The target is a Dyp-type peroxidase from Neptunomonas, or possibly one domain of it. The site is made mostly of loops, rich in acidic and polar side chains, with a few basic and hydrophobic residues among them.

Target sequence: MANQFQTGIVAEASVDACFLTLSIKAGNEPAVKSILASLPQVITEFTARYSDVNPLAVVAIGSEVWDRLYDTKPALLQAFPTLETPGVMPNTPVDLLLHVRSDRRDITHLLEEALYKPLSEYVDVVEEIFCFRFLESRDMTGFVDGTENPQGEDRLSVALVGDEDAEFVGGSYLHLQRYVHNMKKWSTQSLKEKEDTYGRTQDDNIEYASADKPLTAHTKRASIKNAQGQSLELLRQSLPYGGVKESGLMFASYCRTPDNFNLILKSMVDGDGHGHTDRMLQFTRAVTGQAFFAPSLQWLKTNG

The starting minibinder has two helices joined by a loop: MSRRERVYRELEAIERAIRKVFRAIREDFHDAEEEPSAEERRRLARAYRAILAYLREERKELYEELR

Predicted starting complex, target first:
């Protein structure tokens, strides 16, 4: 197979996931590069062994570490954006991401461990976040999450780099943000206030008519079009996390271009030019912001 | 195939159906080039709510079979 993209980018949602972010200890770049080239085989063997629970992995390299590891780079590789409004979306670069998932928590852990163990002497763990499917695939806010994803072949065309960047065909740009929900503040809102914040009903996911949708509604701020009138699409692999002290959403999105991430974030944070920003940001706060590229399996193997 | 294995497979099918209904709801109500009239929106909403209620009742009955 000439173009072996990482199937974990485009596969349907899982029951359980872990996002493990790492920093490379200085001077270990050659060892880490060699190990990254070996990880596709580890993934292949693991997924064959545990196929009944659909284990999936994505290995992604941070945008700001890329040049320390590799001599060529994806054409659109760039840092997590700086928006006009300061202090809302932090830029907290990390060097590597292991995004692992499956339909069983114990198998997700074993896959994470299999990928991490060869790296362990050469990296520091930055975060390890365990995520789970909540109810009918809802955010812990109670609202359905993930129905905006492309379907079928569009999952590939939205997420994967094509012939526009020949060396990196089958790779994908990735943004990762950990949101912490202010659940106490959220719980003080009436059902109507919560629905107005999203621009859709909670129980049955019915989006408001345009005339009834507040300009600050999340569905208004996050559903935007480019200069050519085309909807900006992302392939989302987000999943809730947390416990009784802190809960939120790991927002993970893949796209063939980082432009879509940046424009959507700008709409949410900087607004519509008329003072309307995303009301959801009154109830949730991003505490990380990270940009990556996930190359194809073939590219990883040949660039060790 | 055990009775429990069959029930779990049926539960997964119902959960997939509910997720498909949520996607269909999004497709029919998402702000696009042409919006349904207020009357069309009410009829669609009533239909989808009935479908969800049916599927949620089926899910409940399947869980009860595991007792």
């Amino acid at each position: 197979m000439a173009n072996q993209f990482q199937t974990g980018i485009v596969a349907e949602a899982s029951v359980d996931a872990c996002f493990l972010t790492l920093s490379i200890k200085a001077g270990n770049e050659p060892a880490v590069k060699s190990i990254l080239a070996s990880l596709p085989q580890v993934i292949t063997e693991f997924t064959a062994r545990y196929s009944d629970v659909n284990p999936l992995a994505v290995v992604a390299i941070g945008s700001e570490v890329w040049d320390r590891l590799y001599d060529t780079k994806p054409a659109l590789l760039q840092a997590f954006p700086t928006l006009e409004t300061p202090g809302v979306m932090p830029n907290t670069p990390v060097d590597l991401l292991l995004h692992v998932r499956s339909d069983r928590r114990d198998i997700t852990h074993l896959l994470e461990e299999a990928l991490y163990k060869p790296l362990s002497e050469y990296v520091d763990v930055v975060e390890e976040i365990f995520c789970f499917r909540f109810l009918e695939s809802r955010d812990m806010t109670g609202f359905v999450d993930g129905t905006e994803n492309p379907q079928g072949e569009d999952r590939l065309s939205v997420a994967l780099v094509g012939d526009e960047d020949a060396e990196f065909v089958g790779g994908s740009y990735l943004h990762l943000q950990r949101y912490v929900h202010n659940m106490k503040k959220w719980s003080t809102q009436s059902l109507k206030e919560k629905e107005d914040t999203y621009g859709r009903t909670q129980d049955d996911n019915i989006e408001y008519a345009s005339a009834d949708k507040p300009l600050t509604a999340h569905t208004k701020r996050a559903s935007i079009k480019n200069a050519q009138g085309q909807s900006l699409e992302l392939l989302r692999q987000s999943l809730p996390y947390g416990g009784v002290k802190e809960s939120g959403l790991m927002f993970a999105s893949y796209c063939r271009t980082p432009d879509n991430f940046n424009l959507i974030l700008k709409s949410m944070v900087d607004g519509d030019g008329h003072g309307h920003t995303d009301r959801m940001l009154q109830f949730t706060r991003a505490v990380t912001g990270q940009a990556f590229f996930a190359p194809s399996l073939q590219w990883l193997k040949t660039n060790g | 195939m055990s009775r429990r294995e069959r029930v779990y497979r049926e539960l997964e099918a119902i959960e997939r159906a509910i997720r498909k209904v949520f996607r269909a709801i999004r497709e029919d109500f998402h702000d696009a080039e042409e919006e349904p009239s207020a009357e069309e929106r009410r009829r669609l909403a009533r239909a989808y709510r009935a479908i969800l209620a049916y599927l949620r009742e089926e899910r409940k009955e399947l869980y009860e079979e595991l007792r």

Nothing here is assayed: every structure and every effect on binding is a model's prediction. Each step alters the incumbent, the best design so far. Residues numbered up to 67 are the binder's unless stated otherwise, and higher numbers are the target's.

## Step 1: positions 15 and 25

The first helix takes Glu15 to His and Ile25 to Thr. Glu15 has no lasting target contact, while Ile25 rests against Asn205 and Ile206. By the model, the variant is far less likely to bind. His15 finds no steady partner, Thr25 hydrogen-bonds to the Asn205 backbone, and Arg23 loses its hydrogen bond to Gln151. The new polar contact may be poor compensation for the packing on Ile206.

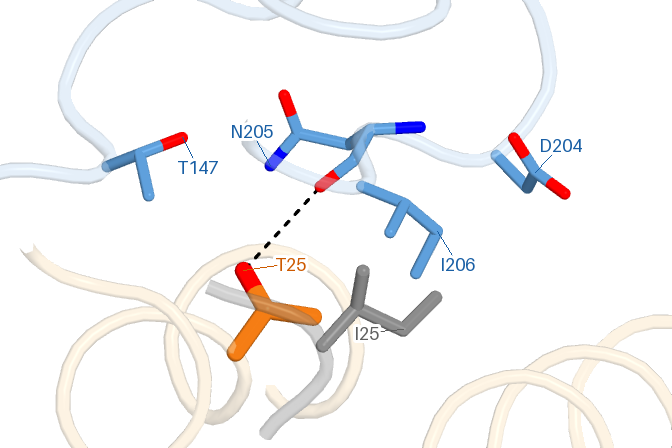
Ile25 to Thr beside Asn205 and Ile206, with the old side chain gray, the new one orange and target residues blue. The close-ups each come from a single predicted structure, whose polar contacts are dashed; some don't hold up in repeat predictions, and the text doesn't count them.

## Step 2: positions 41 and 56

The second helix takes Arg41 to Lys and Arg56 to Glu. Arg41 hydrogen-bonds to the Glu207 backbone and touches Ala209. Arg56, near Arg138, forms salt bridges with Glu136 and Asp203 and bonds to the latter's backbone. Predicted binding becomes much less likely, with no reliable placement of the binder. A glutamate facing acidic residues is a plausible cause, though the shorter Lys41 may contribute.

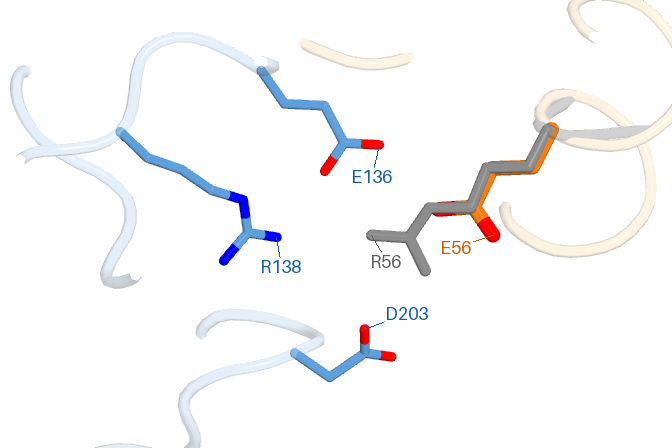
Arg56 to Glu, overlaid on the earlier pose, near Glu136, Arg138 and Asp203.

## Step 3: positions 26 and 32

The changes are Arg26 to His, in the first helix, and Ala32 to Pro, in the loop. Arg26 lies against Thr147 and Glu148; Ala32 has no regular partner. The model rates this design more likely to bind, and it becomes the incumbent with both changes. His26 keeps the same packing, and Pro32 stays off the target. Asp31 gains a salt bridge to Lys225, while Glu35 loosens its hold on Ser210. Proline may stiffen the loop, or histidine may fit more neatly; their effects cannot be separated.

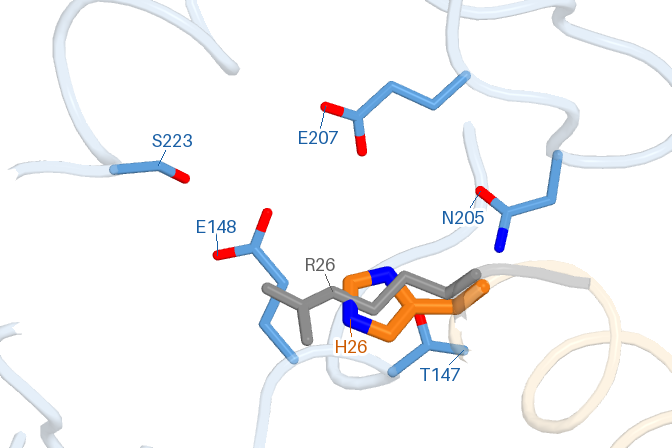
Arg26 to His beside Thr147 and Glu148.

## Step 4: positions 15 and 19

Glu15 to His is paired with Arg19 to Met. Glu15 grazes Leu135 and Glu136, and Arg19 lies on Glu136 and Ser137, near the like-charged Arg133. Binding is far less likely by the model. His15 hydrogen-bonds to Arg133 and Ser137, Met19 touches Ser137, and Glu12 pairs with Arg133. Phe22 now packs on Asn205 but loses its backbone hydrogen bond there, and Ile25 slips off that residue. This disturbance may outweigh the gains.

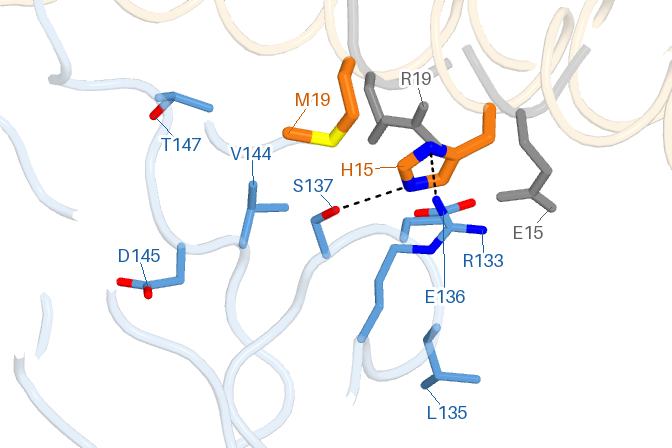
Glu15 to His and Arg19 to Met near Arg133, Glu136 and Ser137.

## Step 5: positions 15 and 22

Next come Glu15 to Lys and Phe22 to Leu. Glu15 is peripheral, whereas Phe22 sits among Glu136, Arg138, Val144 and Asp204, with a backbone hydrogen bond to Asn205. The model finds binding much less likely and settles on no pose. Leucine may underfill the ring's space, and Lys15 could be repelled by Arg133.

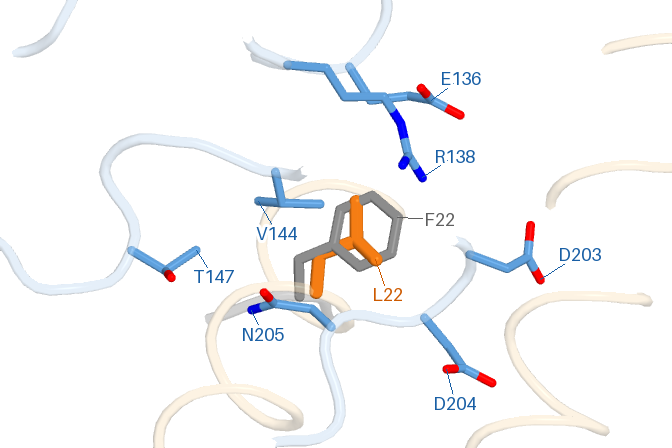
Phe22 to Leu, overlaid on the earlier pose, among Glu136, Arg138, Val144 and Asp204.

## Step 6: positions 31 and 56

Asp31 to Trp and Arg56 to Ala replace the partners of Lys225 and Asp203, respectively. The predicted chance of binding drops sharply, and the binder's position is uncertain. Neither new side chain can form a salt bridge, which may account for the drop.

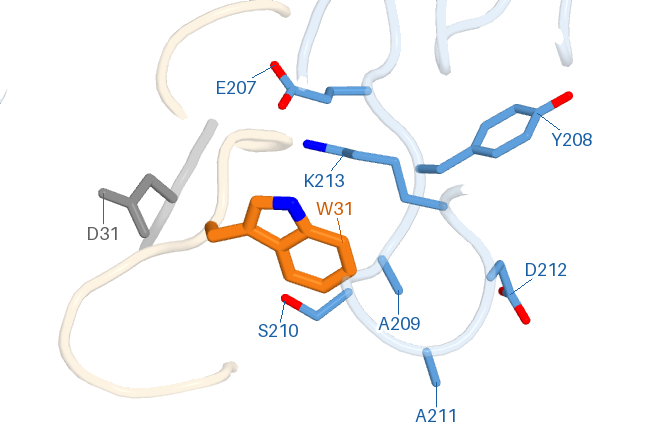
Asp31 to Trp, overlaid on the earlier pose, near the stretch from Glu207 to Lys213.

## Step 7: positions 19 and 59

This step makes Arg19 to Val and Arg59 to Tyr. Arg19 contacts Glu136 and Ser137; Arg59, on the second helix, pairs with Glu136. The result is far less likely to bind, by the model, and has no dependable pose. Glu136 presumably misses its charged partner, and valine is also a poor helix former.

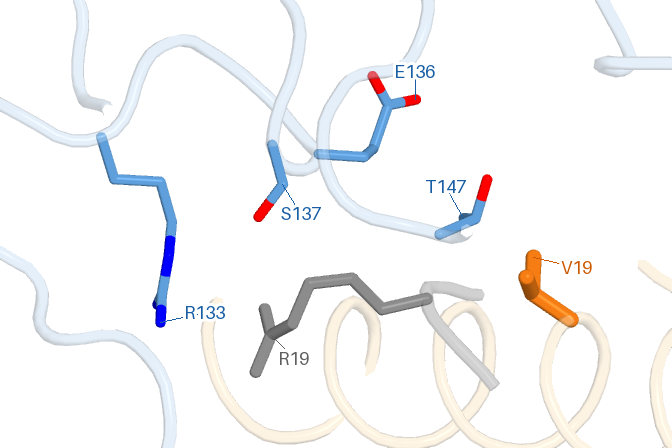
Arg19 to Val, overlaid on the earlier pose, near Arg133, Glu136 and Ser137.

## Step 8: positions 22 and 31

Phe22 to Tyr adds a hydroxyl to the ring beside Val144, and Asp31 to Tyr replaces the partner of Lys225. By the model, binding becomes much less likely. Tyr22 hydrogen-bonds to Glu136 and Arg138 but no longer packs on Arg138 or Asp204, while Tyr31 holds no steady contact. Either the altered ring fit or the lost salt bridge could be responsible.

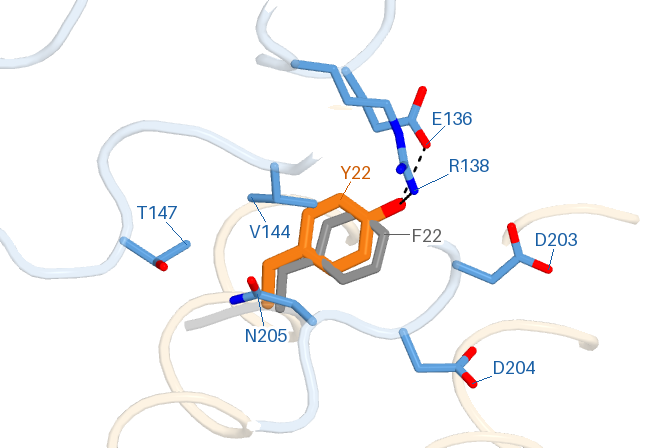
Phe22 to Tyr among Glu136, Arg138, Val144 and Asn205.

## Step 9: positions 29 and 31

The changes are Phe29 to Leu, where the ring covers Ile206, and Asp31 to Gly, opposite Lys225. The model makes this pair far less likely to bind. Leu29 still reaches Ile206, as Arg49 now does, and Phe22 packs on Asn205 while Ile25 leaves it. Gly31 has no partner, so a missing charge pair and a floppier loop are possible explanations.

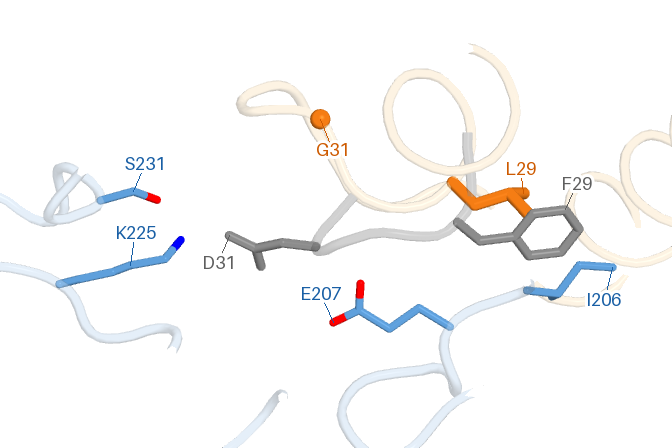
Phe29 to Leu and Asp31 to Gly near Ile206 and Lys225.

## Step 10: positions 26 and 29

His26 to Ser and Phe29 to Val shrink the side chains lying on Thr147 and Glu148, and on Ile206, respectively. Predicted binding is much less likely, and no convincing complex emerges. Smaller residues on neighboring helical turns probably leave too little surface against the target.

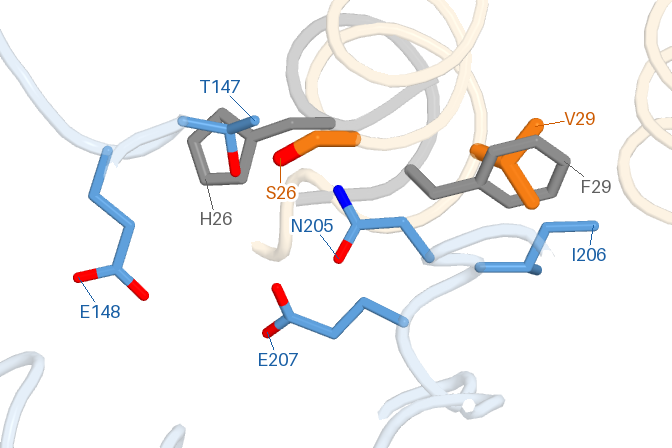
His26 to Ser and Phe29 to Val, overlaid on the earlier pose, near Thr147, Glu148 and Ile206.

## Step 11: positions 15 and 56

Glu15 to Phe alters a residue that skims Leu135 and Glu136, and Arg56 to Ala alters the one holding Asp203. The variant is far less likely to bind in the model, which cannot place it with confidence. Ala56, shared with step 6, is a suspect, although Phe15 could also hurt.

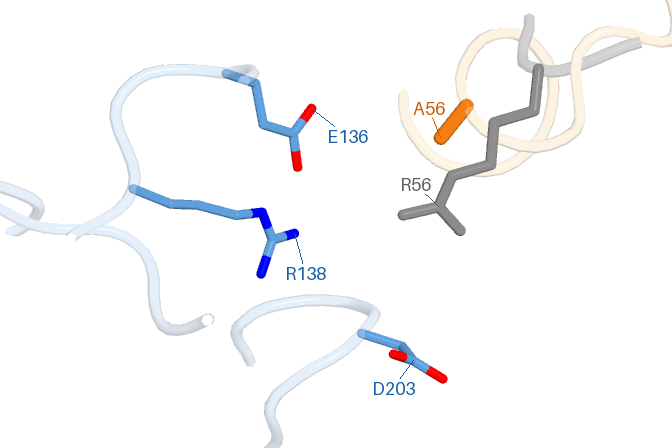
Arg56 to Ala near Glu136, Arg138 and Asp203.

## Step 12: positions 22 and 52

Phe22 to Tyr returns, with Leu52 to Phe on the second helix. Both original residues touch Asp204. The modelled likelihood of binding falls steeply. Tyr22 hydrogen-bonds to Glu136, Arg138 and the Asp203 backbone, and Phe52 still meets Asp204. These contacts do not explain the loss, though crowding or the cost of burying a hydroxyl might.

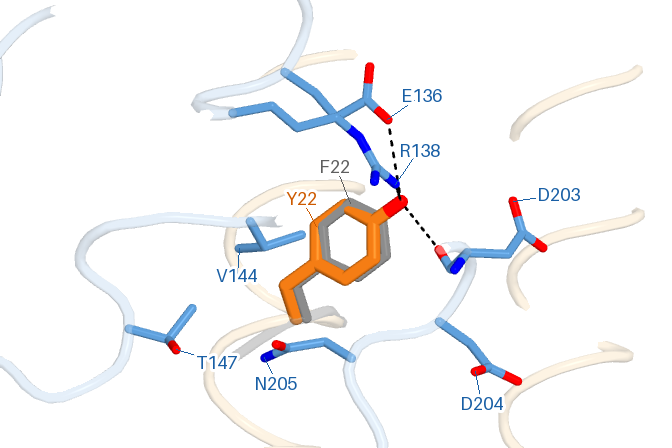
Phe22 to Tyr among Glu136, Arg138, Asp203 and Asp204.

## Step 13: positions 52 and 56

Leu52 to His and Arg56 to Glu change the residues facing Asp204 and Asp203, respectively. By the model, this design is much less likely to bind. His52 touches both aspartates, and packing on Asn205 passes from Ile25 to Phe22. Glu56 sits near Glu136 with no salt bridge, suggesting that repulsion has replaced attraction.

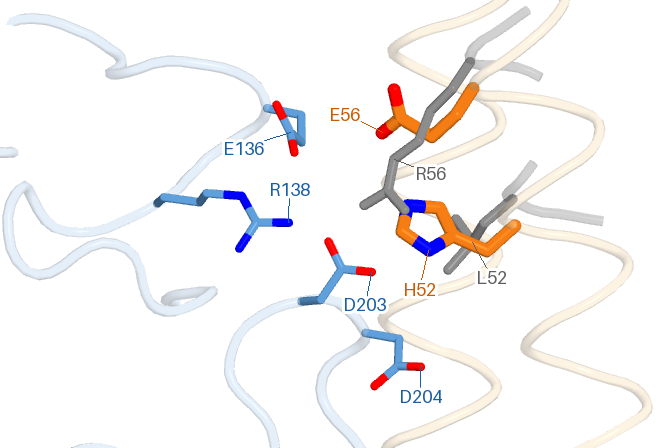
Leu52 to His and Arg56 to Glu near Glu136, Asp203 and Asp204.

## Step 14: positions 31 and 52

Asp31 to Tyr replaces the acid paired with Lys225, and Leu52 to Tyr enlarges the residue against Asp204. Binding is predicted to be far less likely, with the pose unresolved. The lost charge, the added bulk or both may be at fault.

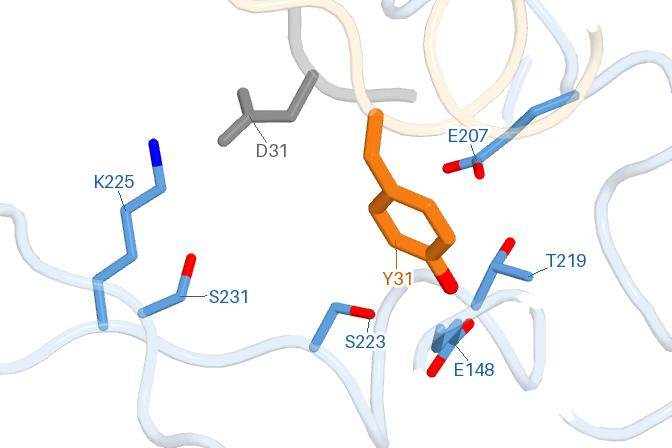
Asp31 to Tyr, overlaid on the earlier pose, near Glu207 and Lys225.

## Step 15: positions 8 and 19

The first helix takes Tyr8 to Leu and Arg19 to Met. Tyr8 makes no lasting target contact; Arg19 lies on Glu136 and Ser137, close to Arg133. This variant is more likely to bind, by the model, and both changes pass into the new incumbent.

Leu8 remains off the target, while Met19 spreads across Ser137, Val144, Gly146 and Thr147. Salt bridges form from Glu12 to Arg133 and from Arg16 to Asp103, and Arg59 now also packs on Glu136. A flexible, neutral side chain plausibly fits this patch while relieving repulsion from Arg133. However, Met19 also appears in step 4, with less packing and a poor outcome, so any benefit seems to depend on the accompanying change.

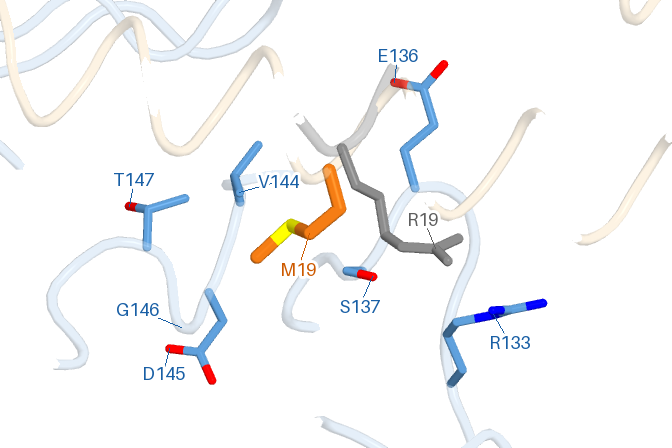
Arg19 to Met beside Ser137, Val144, Gly146 and Thr147.

## Step 16: positions 15 and 25

Glu15 to His and Ile25 to Thr are applied to the new incumbent. Glu15 brushes Arg133, Leu135 and Glu136, and Ile25 rests on Asn205 and Ile206. As in step 1, the model finds binding far less likely, this time without a trustworthy pose. Reduced hydrophobic packing remains a possible reason, but His15 is also present in both steps.

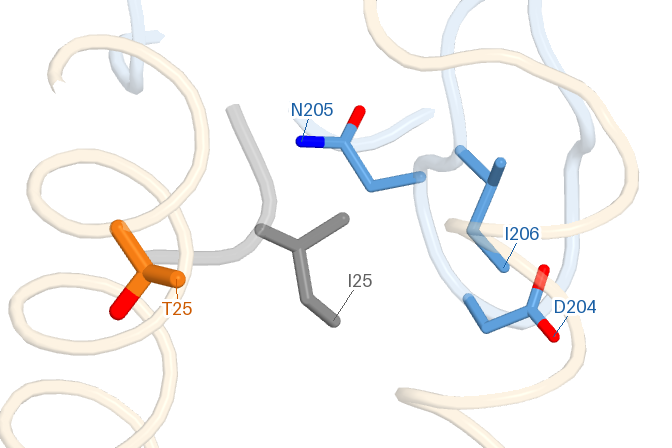
Ile25 to Thr, overlaid on the earlier pose, near Asn205 and Ile206.

## Step 17: positions 15 and 31

Glu15 to Gln and Asp31 to Phe neutralize the acids near Arg133 and Lys225, respectively. The design is much less likely to bind by the model, and no clear arrangement is found. Weaker attraction to these basic residues is a reasonable inference.

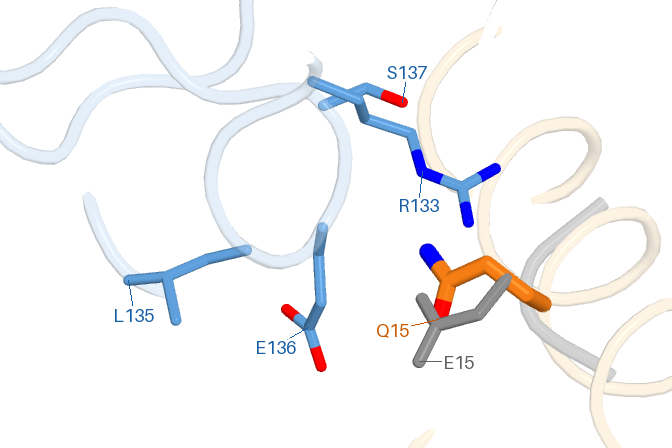
Glu15 to Gln, overlaid on the earlier pose, near Arg133, Leu135 and Glu136.

## What the predictions favor

The best design is the incumbent from step 15, carrying Tyr8 to Leu, Arg19 to Met, Arg26 to His and Ala32 to Pro. By the model, it is far more likely to bind than the start, and its interface is confidently predicted.

Final sequence: MSRRERVLRELEAIERAIMKVFRAIHEDFHDPEEEPSAEERRRLARAYRAILAYLREERKELYEELR

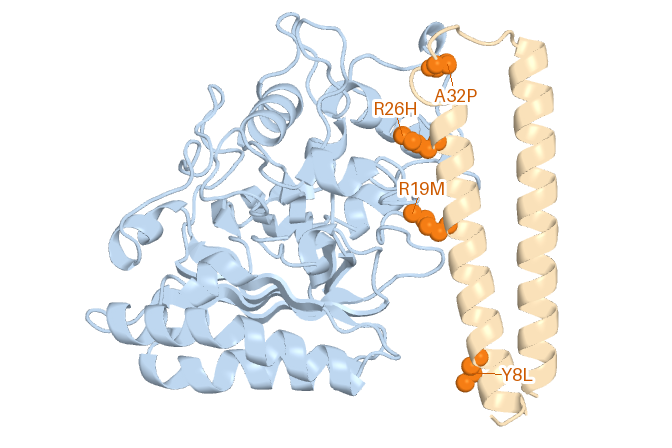
The final complex, with the target pale blue, the binder pale orange and side chains that differ from the start as orange spheres.

The predictions favor a largely hydrophobic face on the first helix: Met19 over Val144 and Thr147, Phe22 between Glu136 and Asp204, and Ile25 and Phe29 against Ile206. His26 covers Thr147 and Glu148, and Leu52 adds compact packing from the second helix.

Around this core, they favor complementary charges. Arg49, Arg56 and Arg59 meet the target's acidic Asp204, Asp203 and Glu136. Arg16 pairs with Asp103, and Arg23 with the target's Glu12. The binder's Glu12 and Asp31 answer Arg133 and Lys225, while His30 and Arg41 hydrogen-bond to Glu207.

Because changes come in pairs, no single position's effect is isolated. The pattern nonetheless argues against removing or reversing the charge at 56, replacing Asp31 or the lightly touching Glu15, shrinking the packing residues, or putting rings at 52. Extra hydrogen bonds, as with Tyr22 or Thr25, are not enough by themselves to make predicted binding more likely.